Substitutions in a nanobody against a Halomonas LysR-type domain

The target was an HTH LysR-type domain-containing protein from Halomonas, and the sequence used may represent only one domain of it.

Target sequence: MSRIPFPPLNTLRAFEAAARLGSFASAAQELSLTPAAVSHRIKELEGRLDIALFVRLPRGVLLTESGRRYYGRLSNVFTQIEQATKELRQQGVDGPLTLSAPHSFIH

The binder was a nanobody (VHH) of 120 residues, numbered sequentially along the chain and not by an antibody scheme.

Starting nanobody sequence: EVQLVESGGGLVQPGGSLRLSCAASGFTISSYSMAWFRQAPGKEREFVAESFEEDLTTYGASVVGRFTMSRDDSKNTVYLQMNSLRAEDTAVYYCAAGDKYRARRGFDYWGQGTLVTVSS

The site included a helical stretch of the target from Glu65 to Gln83, the strand and loop residues Val61 to Thr64 just before it, and a neighbouring patch formed by Ala18 to Gly22 and Phe54. In the starting model, the nanobody's CDR2 lay along the helix, and its framework residue Val64 rested on target Thr79. CDR3 reached from the start of the helix across the strand to target Gly22.

All structures and binding effects here were computed, not measured, and may be mistaken. Each design was made from, and compared with, the best one so far, called the template. Substitutions always refer to the nanobody.

Design 1. Phe52Trp in CDR2 and Tyr101Leu in CDR3 together weakened predicted binding. In the template, Phe52 lay against target Arg68, Tyr71 and Gly72. Tyr101 made a backbone-to-backbone hydrogen bond with target Leu63, rested against Thr64, Glu65 and Arg68, and hydrogen-bonded to Glu65. The variant could not be placed reliably on the target, so its contacts were unknown. Tryptophan may have been too large, and leucine lacks tyrosine's ring and hydroxyl, but the two effects could not be separated. The starting sequence remained the template.

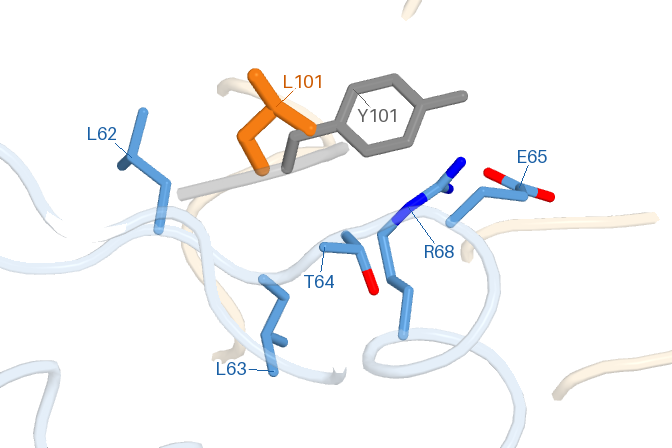
Tyr101Leu beside target Leu62, Leu63, Thr64, Glu65 and Arg68, with the old side chain in gray, the new one in orange and target residues in blue. The close-ups each come from a single predicted structure, whose polar contacts are dashed; only those that persist from model to model count as bonds in the text.

Design 2. Thr58Arg in CDR2 was predicted to improve binding. Threonine had sat against target Gly72 and Ser75, whereas arginine lay along Tyr71 and Ser75 and hydrogen-bonded to both. Its length and guanidinium group probably suited these hydroxyl-bearing residues. The backbone of nanobody Tyr59 also gained a hydrogen bond to target Asn76, although that of Phe52 lost its bond to target Arg68. This design became the template.

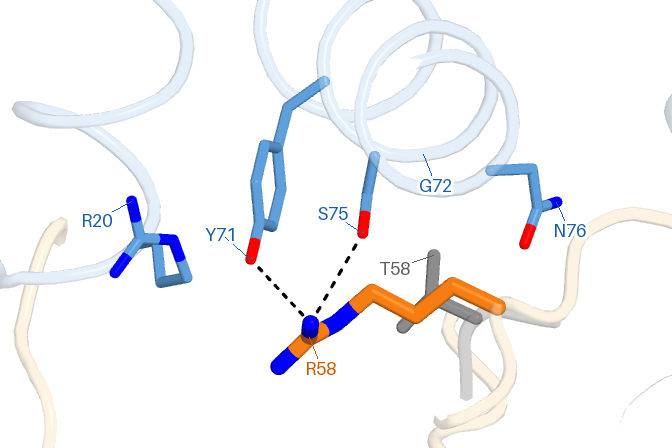
Thr58Arg with target Arg20, Tyr71, Gly72, Ser75 and Asn76.

Design 3. With Arg104Lys in CDR3, predicted binding was essentially unchanged. Both side chains only grazed the target segment from Ala19 to Gly22. Exchanging one long, positive residue for another apparently mattered little where neither made a firm contact. The template was kept.

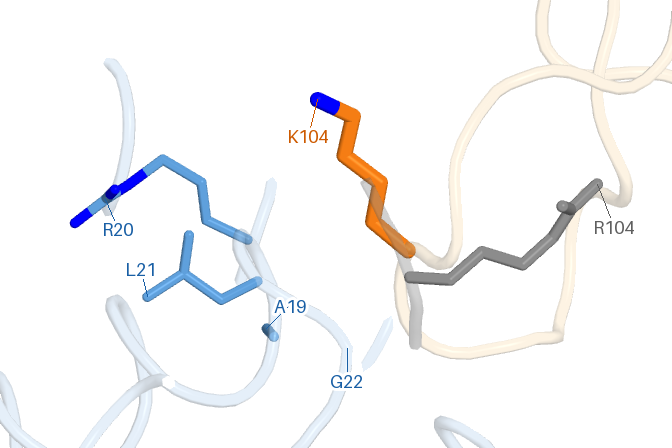
Arg104Lys with target Ala19, Arg20, Leu21 and Gly22.

Design 4. The pair Arg58Lys and Arg104Thr was far inferior by the score. No dependable pose emerged. Arg58 had been bonded to target Tyr71 and Ser75, while Arg104 had made only glancing contact, so position 58 was the likelier cause. Lysine keeps the charge but lacks arginine's flat array of hydrogen-bond donors. Neither substitution was tested alone, and both were discarded.

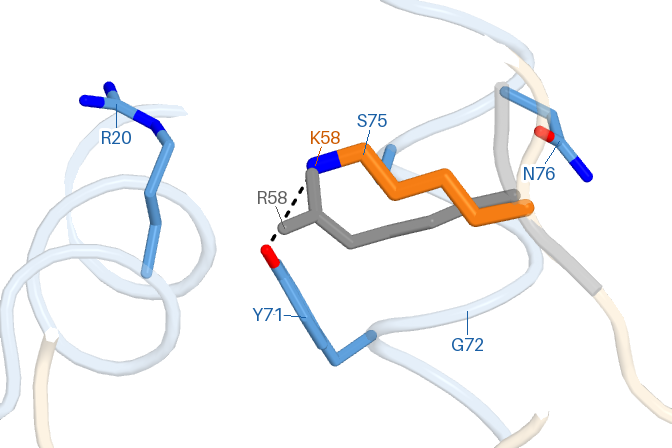
Arg58Lys with target Arg20, Tyr71, Gly72, Ser75 and Asn76.

Design 5. Predicted binding was stronger with Ala103Pro and Arg105Gln, both in CDR3. Alanine had touched target Gly22 and Val61, and proline extended that contact to Ala19 and Leu62. Gln105 settled against target Gly22, which the arginine had only skimmed, and the backbone of nanobody Phe52 regained its bond to target Arg68. Proline plausibly filled this nonpolar patch better and stiffened the loop, though the gain could be credited only to the pair. Both entered the template.

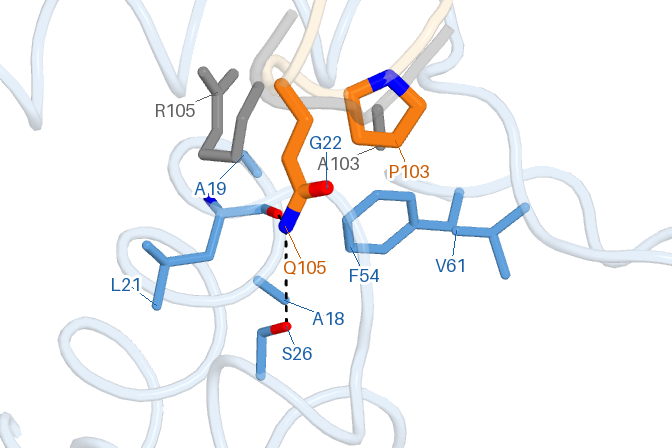
Ala103Pro and Arg105Gln with target Ala18, Ala19, Leu21, Gly22, Ser26, Phe54 and Val61.

Design 6. Ser51Phe in CDR2 was superior by the score. Serine had made no lasting contact with the target, and phenylalanine engaged it only through a backbone hydrogen bond to Arg68. The backbone of nanobody Lys100 also bonded to Arg68, and Pro103 reached target Phe54. Meanwhile, nanobody Glu53 lost its salt bridge and packing with Arg68, but no longer sat near the like charge of target Glu65. The new ring probably acted indirectly, by adjusting how the loops met the target. Phe51 was carried forward.

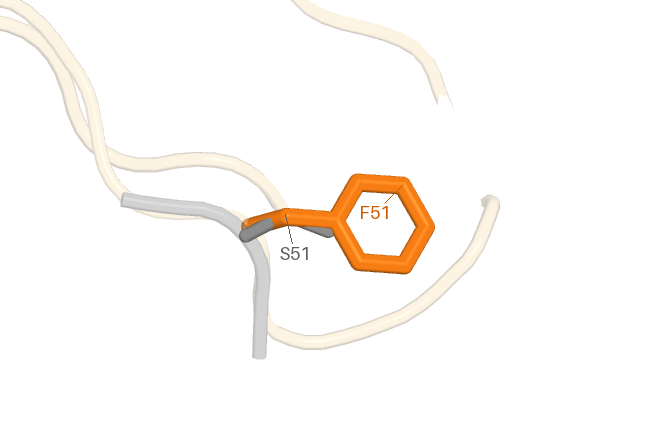
Ser51Phe, with no target residue near enough to be drawn.

Design 7. Asp99Asn and Arg104Gly, both in CDR3, strengthened predicted binding. Position 99 had no persistent target contact before or after. At position 104, the arginine's loose contact gave way to a hydrogen bond between the glycine backbone and that of target Ala19, while nanobody Arg102 stopped packing against target Leu62. Glycine's small size and flexibility may have let the loop approach more closely, although Asn99 could also have contributed. The template took both substitutions.

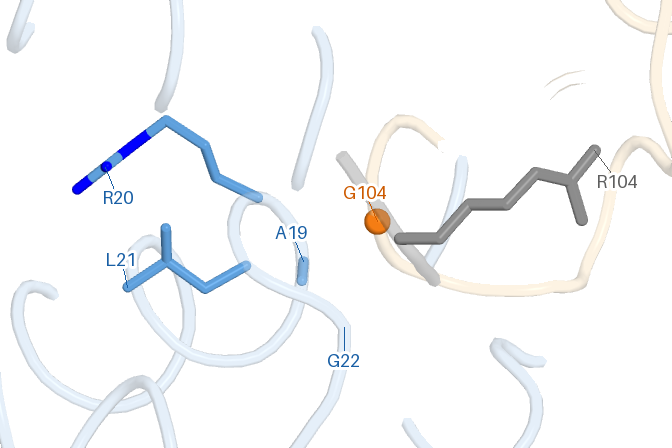
Arg104Gly with target Ala19, Arg20, Leu21 and Gly22.

Design 8. Arg58Thr, a return to the starting residue, was predicted to impair binding greatly. Threonine rested against target Gly72 and Asn76 but made neither of arginine's hydrogen bonds to Tyr71 and Ser75. The backbone bond from nanobody Tyr59 to target Asn76 also disappeared. This mirrored design 2 and suggested that the short side chain could not secure this end of CDR2. Arg58 stayed in the template.

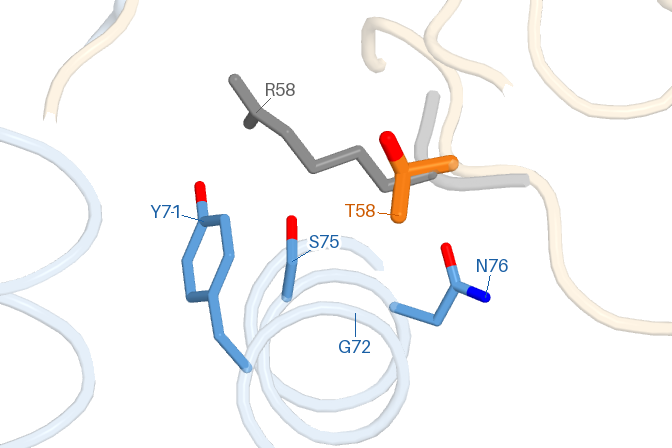
Arg58Thr with target Tyr71, Gly72, Ser75 and Asn76.

Design 9. Thr57Ser in CDR2 with Tyr101Arg in CDR3 gave weaker predicted binding. Ser57 kept threonine's backbone bond to target Asn76. Arg101 kept the backbone pairing with target Leu63, but lost tyrosine's packing against Leu63, Thr64, Glu65 and Arg68 and its hydrogen bond to Glu65. Elsewhere in the nanobody, Pro103 gained contact with target Leu63, Leu56 left target Arg69, and Tyr59 lost its bond to Asn76. The missing ring seemed the larger change, but this design alone could not apportion the loss. The template did not change.

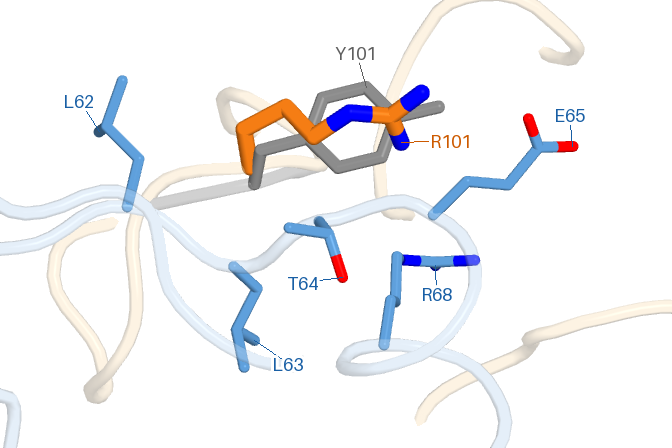
Tyr101Arg with target Leu62, Leu63, Thr64, Glu65 and Arg68.

Design 10. Gly104Lys in CDR3 was inferior by the score. The backbone bond to target Ala19 vanished, and lysine merely brushed Ala19 to Gly22. A hydrogen bond that the template made between Ser33 in CDR1 and target Arg68 was lost as well. Since Asn99 was still present, this comparison showed a preference for glycine itself, probably because a long side chain kept the backbones apart. Gly104 was retained.

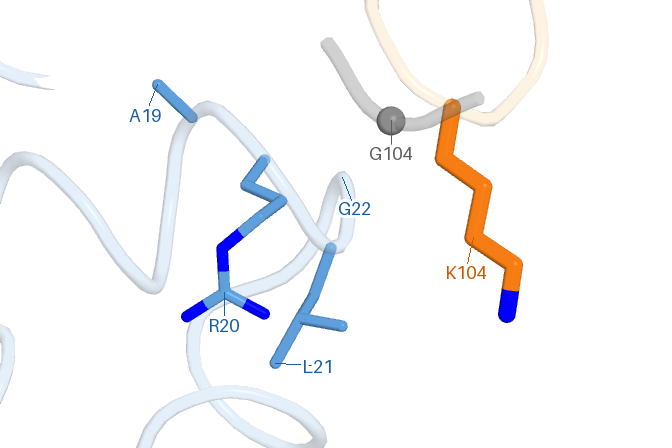
Gly104Lys with target Ala19, Arg20, Leu21 and Gly22.

Design 11. Predicted binding was much weaker with Phe51Val in CDR2 and Lys100Ser in CDR3. Both positions lost their backbone bonds to target Arg68, although Ser100 still touched it. Nanobody Ser33 also lost its bond to Arg68, and Gly104 its bond to target Ala19. A new hydrogen bond from Tyr101 to Arg68 and renewed contact between Arg102 and target Leu62 did not compensate. The smaller side chains may have left the loops less well supported, with the share of each unknown. Neither was adopted.

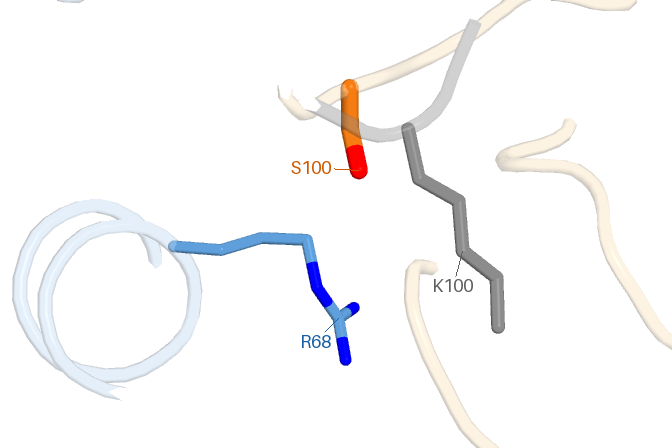
Lys100Ser with target Arg68.

Design 12. Tyr101Arg, this time alone, was predicted to impair binding. Arginine preserved the backbone pairing with target Leu63 and added a side-chain bond to that residue's backbone, but again gave up the packing from Leu63 to Arg68 and the bond to Glu65. Nanobody Pro103 shifted its contact from target Leu62 to Leu63. This substitution was thus enough to cause a loss without Thr57Ser. Even beside the acidic Glu65, a broad ring with a hydroxyl apparently served better than a positive charge, and the template kept Tyr101.

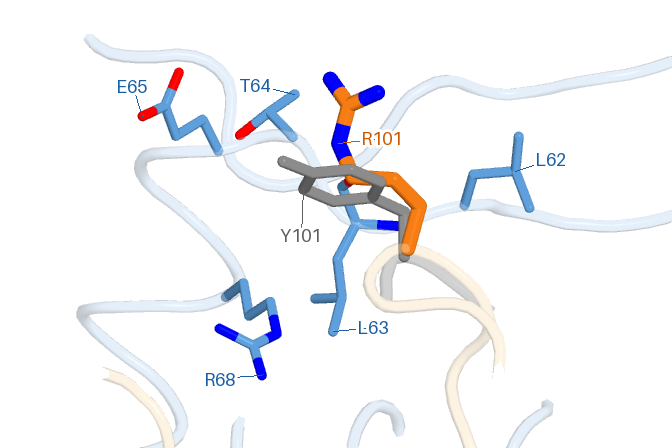
Tyr101Arg with target Leu62, Leu63, Thr64, Glu65 and Arg68.

Design 13. Arg58Tyr in CDR2 made predicted binding far weaker. The model found no trustworthy placement, so no new contacts could be assigned. Tyrosine can form hydrogen bonds, but its rigid ring presumably could not reproduce the way arginine reached both target Tyr71 and Ser75. The template was left as it was.

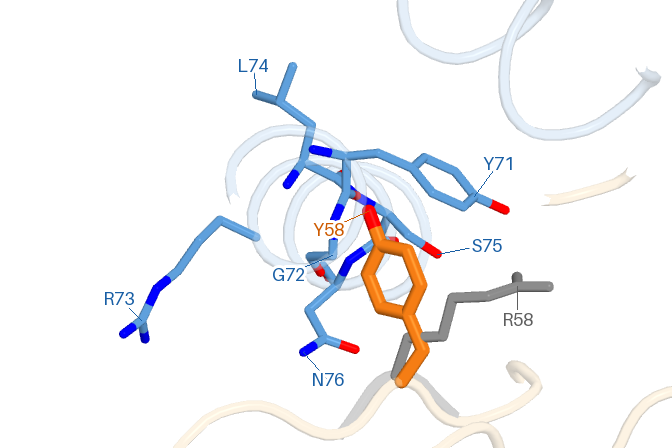
Arg58Tyr, laid onto the template's pose, with target Tyr71, Gly72, Arg73, Leu74, Ser75 and Asn76.

Design 14. Combining Phe52Tyr in CDR2 with Gly104Arg in CDR3 was predicted to impair binding severely. Tyr52 kept the packing against target Arg68, Tyr71 and Gly72, but bonded to the backbone of Arg68 through its side chain in place of the former bond from its own backbone. Nanobody Ser33, Phe51 and Lys100 all lost their bonds to Arg68, while Glu53 regained its salt bridge there and Arg102 touched target Leu62 again. Arg104 lost the backbone bond to target Ala19 and brought a positive charge close to target Arg20. Both rearrangement around Arg68 and charge repulsion may have contributed. Both substitutions were dropped.

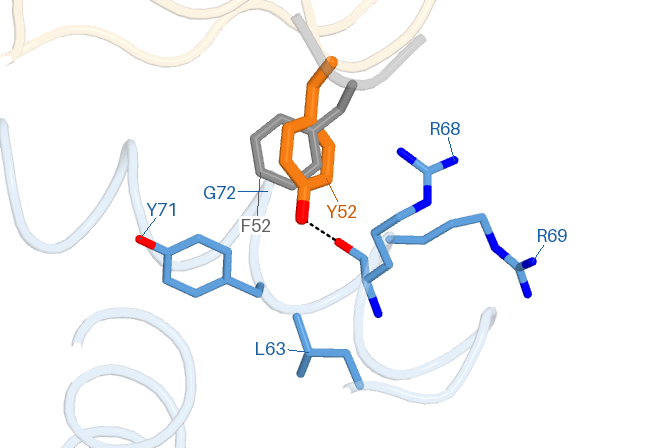
Phe52Tyr with target Leu63, Arg68, Arg69, Tyr71 and Gly72.

Design 15. Glu53Asp in CDR2 and Arg102Ile in CDR3 left the score about level. The shorter aspartate only just reached target Arg69, against which glutamate had rested. Isoleucine, like arginine, made marginal contact with target Leu62. Nanobody Lys100 came near the like charge of target Arg68, and Pro103 traded Leu62 for Leu63. Both substituted positions seemed peripheral enough to tolerate these changes, though opposing effects could have cancelled. The template stood.

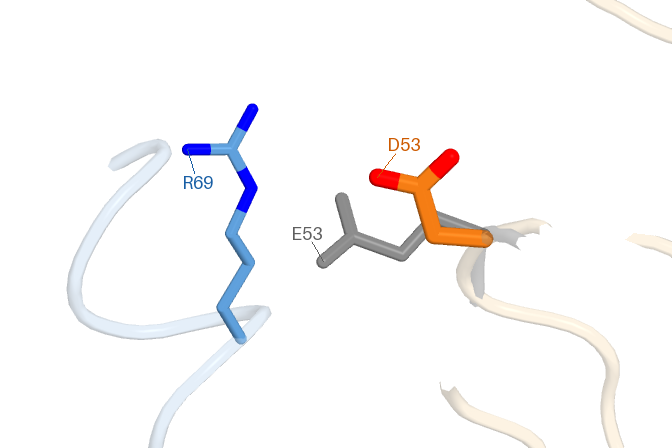
Glu53Asp with target Arg69.

Design 16. Glu53Trp in CDR2 was far inferior by the score. Glutamate had lain against target Arg69, and the variant yielded no credible complex. Given that aspartate had been tolerated, the bulk of tryptophan or the loss of negative charge near target Arg68 and Arg69 could have been responsible. The substitution was not kept.

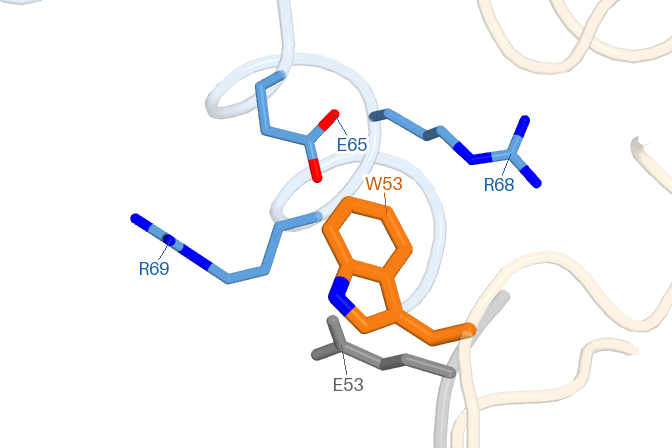
Glu53Trp with target Glu65, Arg68 and Arg69.

Design 17. Lys100Trp in CDR3 greatly weakened predicted binding. Tryptophan kept lysine's backbone bond and packing with target Arg68 and added a hydrogen bond to Glu65. However, the adjacent Tyr101 lost its packing against target Leu63 and Arg68, while Pro103 gained contact with Leu63. The large ring may have displaced the tyrosine, though the contacts did not fully explain so large a loss. Lys100 remained in the template.

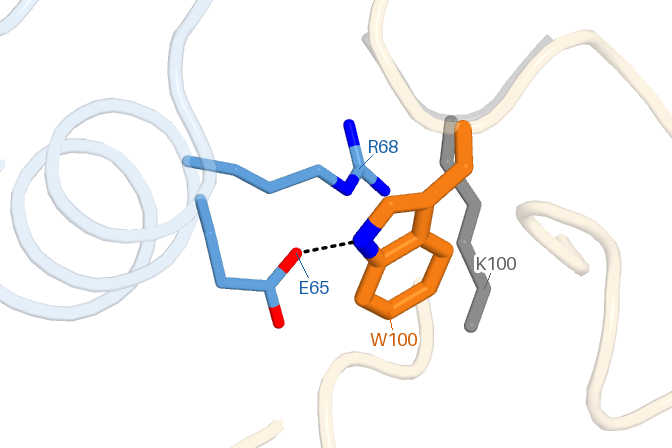
Lys100Trp with target Glu65 and Arg68.

The best design overall was design 7, which carried Ser51Phe, Thr58Arg, Asp99Asn, Ala103Pro, Arg104Gly and Arg105Gln. Its predicted binding was far stronger than that of the starting nanobody, and its interface was modelled with confidence.

Final nanobody sequence: EVQLVESGGGLVQPGGSLRLSCAASGFTISSYSMAWFRQAPGKEREFVAEFFEEDLTRYGASVVGRFTMSRDDSKNTVYLQMNSLRAEDTAVYYCAAGNKYRPGQGFDYWGQGTLVTVSS

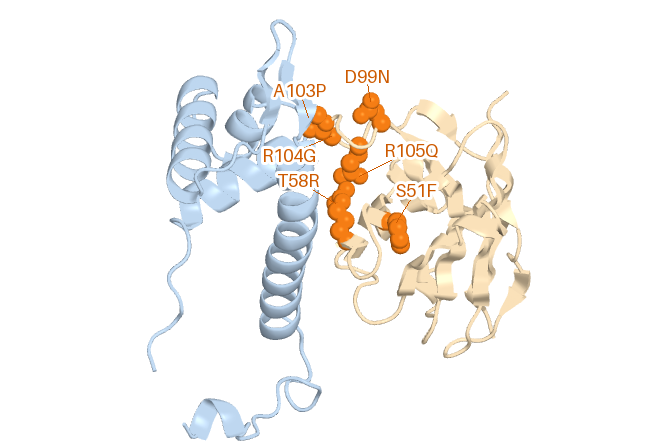
The final complex, with the target in pale blue, the nanobody in pale orange and the side chains that differ from the start as orange spheres.

Along the target's helix, the predictions favored arginine at nanobody position 58, reaching target Tyr71 and Ser75, with the backbones of Thr57 and Tyr59 bonded to target Asn76. They also favored a binder that surrounded target Arg68 with hydrogen bonds, from Ser33 and the backbones of Phe51, Phe52 and Lys100, even at the cost of a salt bridge. This went with a phenylalanine at 51 that appeared to act indirectly, another at 52 lying against the helix, and a slender side chain at 100. An acidic residue suited position 53, beside target Arg69.

On the target's strand and the adjoining patch, the predictions favored tyrosine at nanobody position 101, spanning target Leu63 to Arg68, and glycine at 104, bonded to the backbone of target Ala19. Proline at 103 covered the nonpolar residues between them, although it was tested only together with Gln105. The predictions argued against threonine or tyrosine at 58, tryptophan at 53 or 100, arginine at 101 and a long, positive side chain at 104. Lysine at 58, larger rings at 52 and smaller residues at 51 and 100 also looked unfavorable, on the less certain evidence of paired substitutions.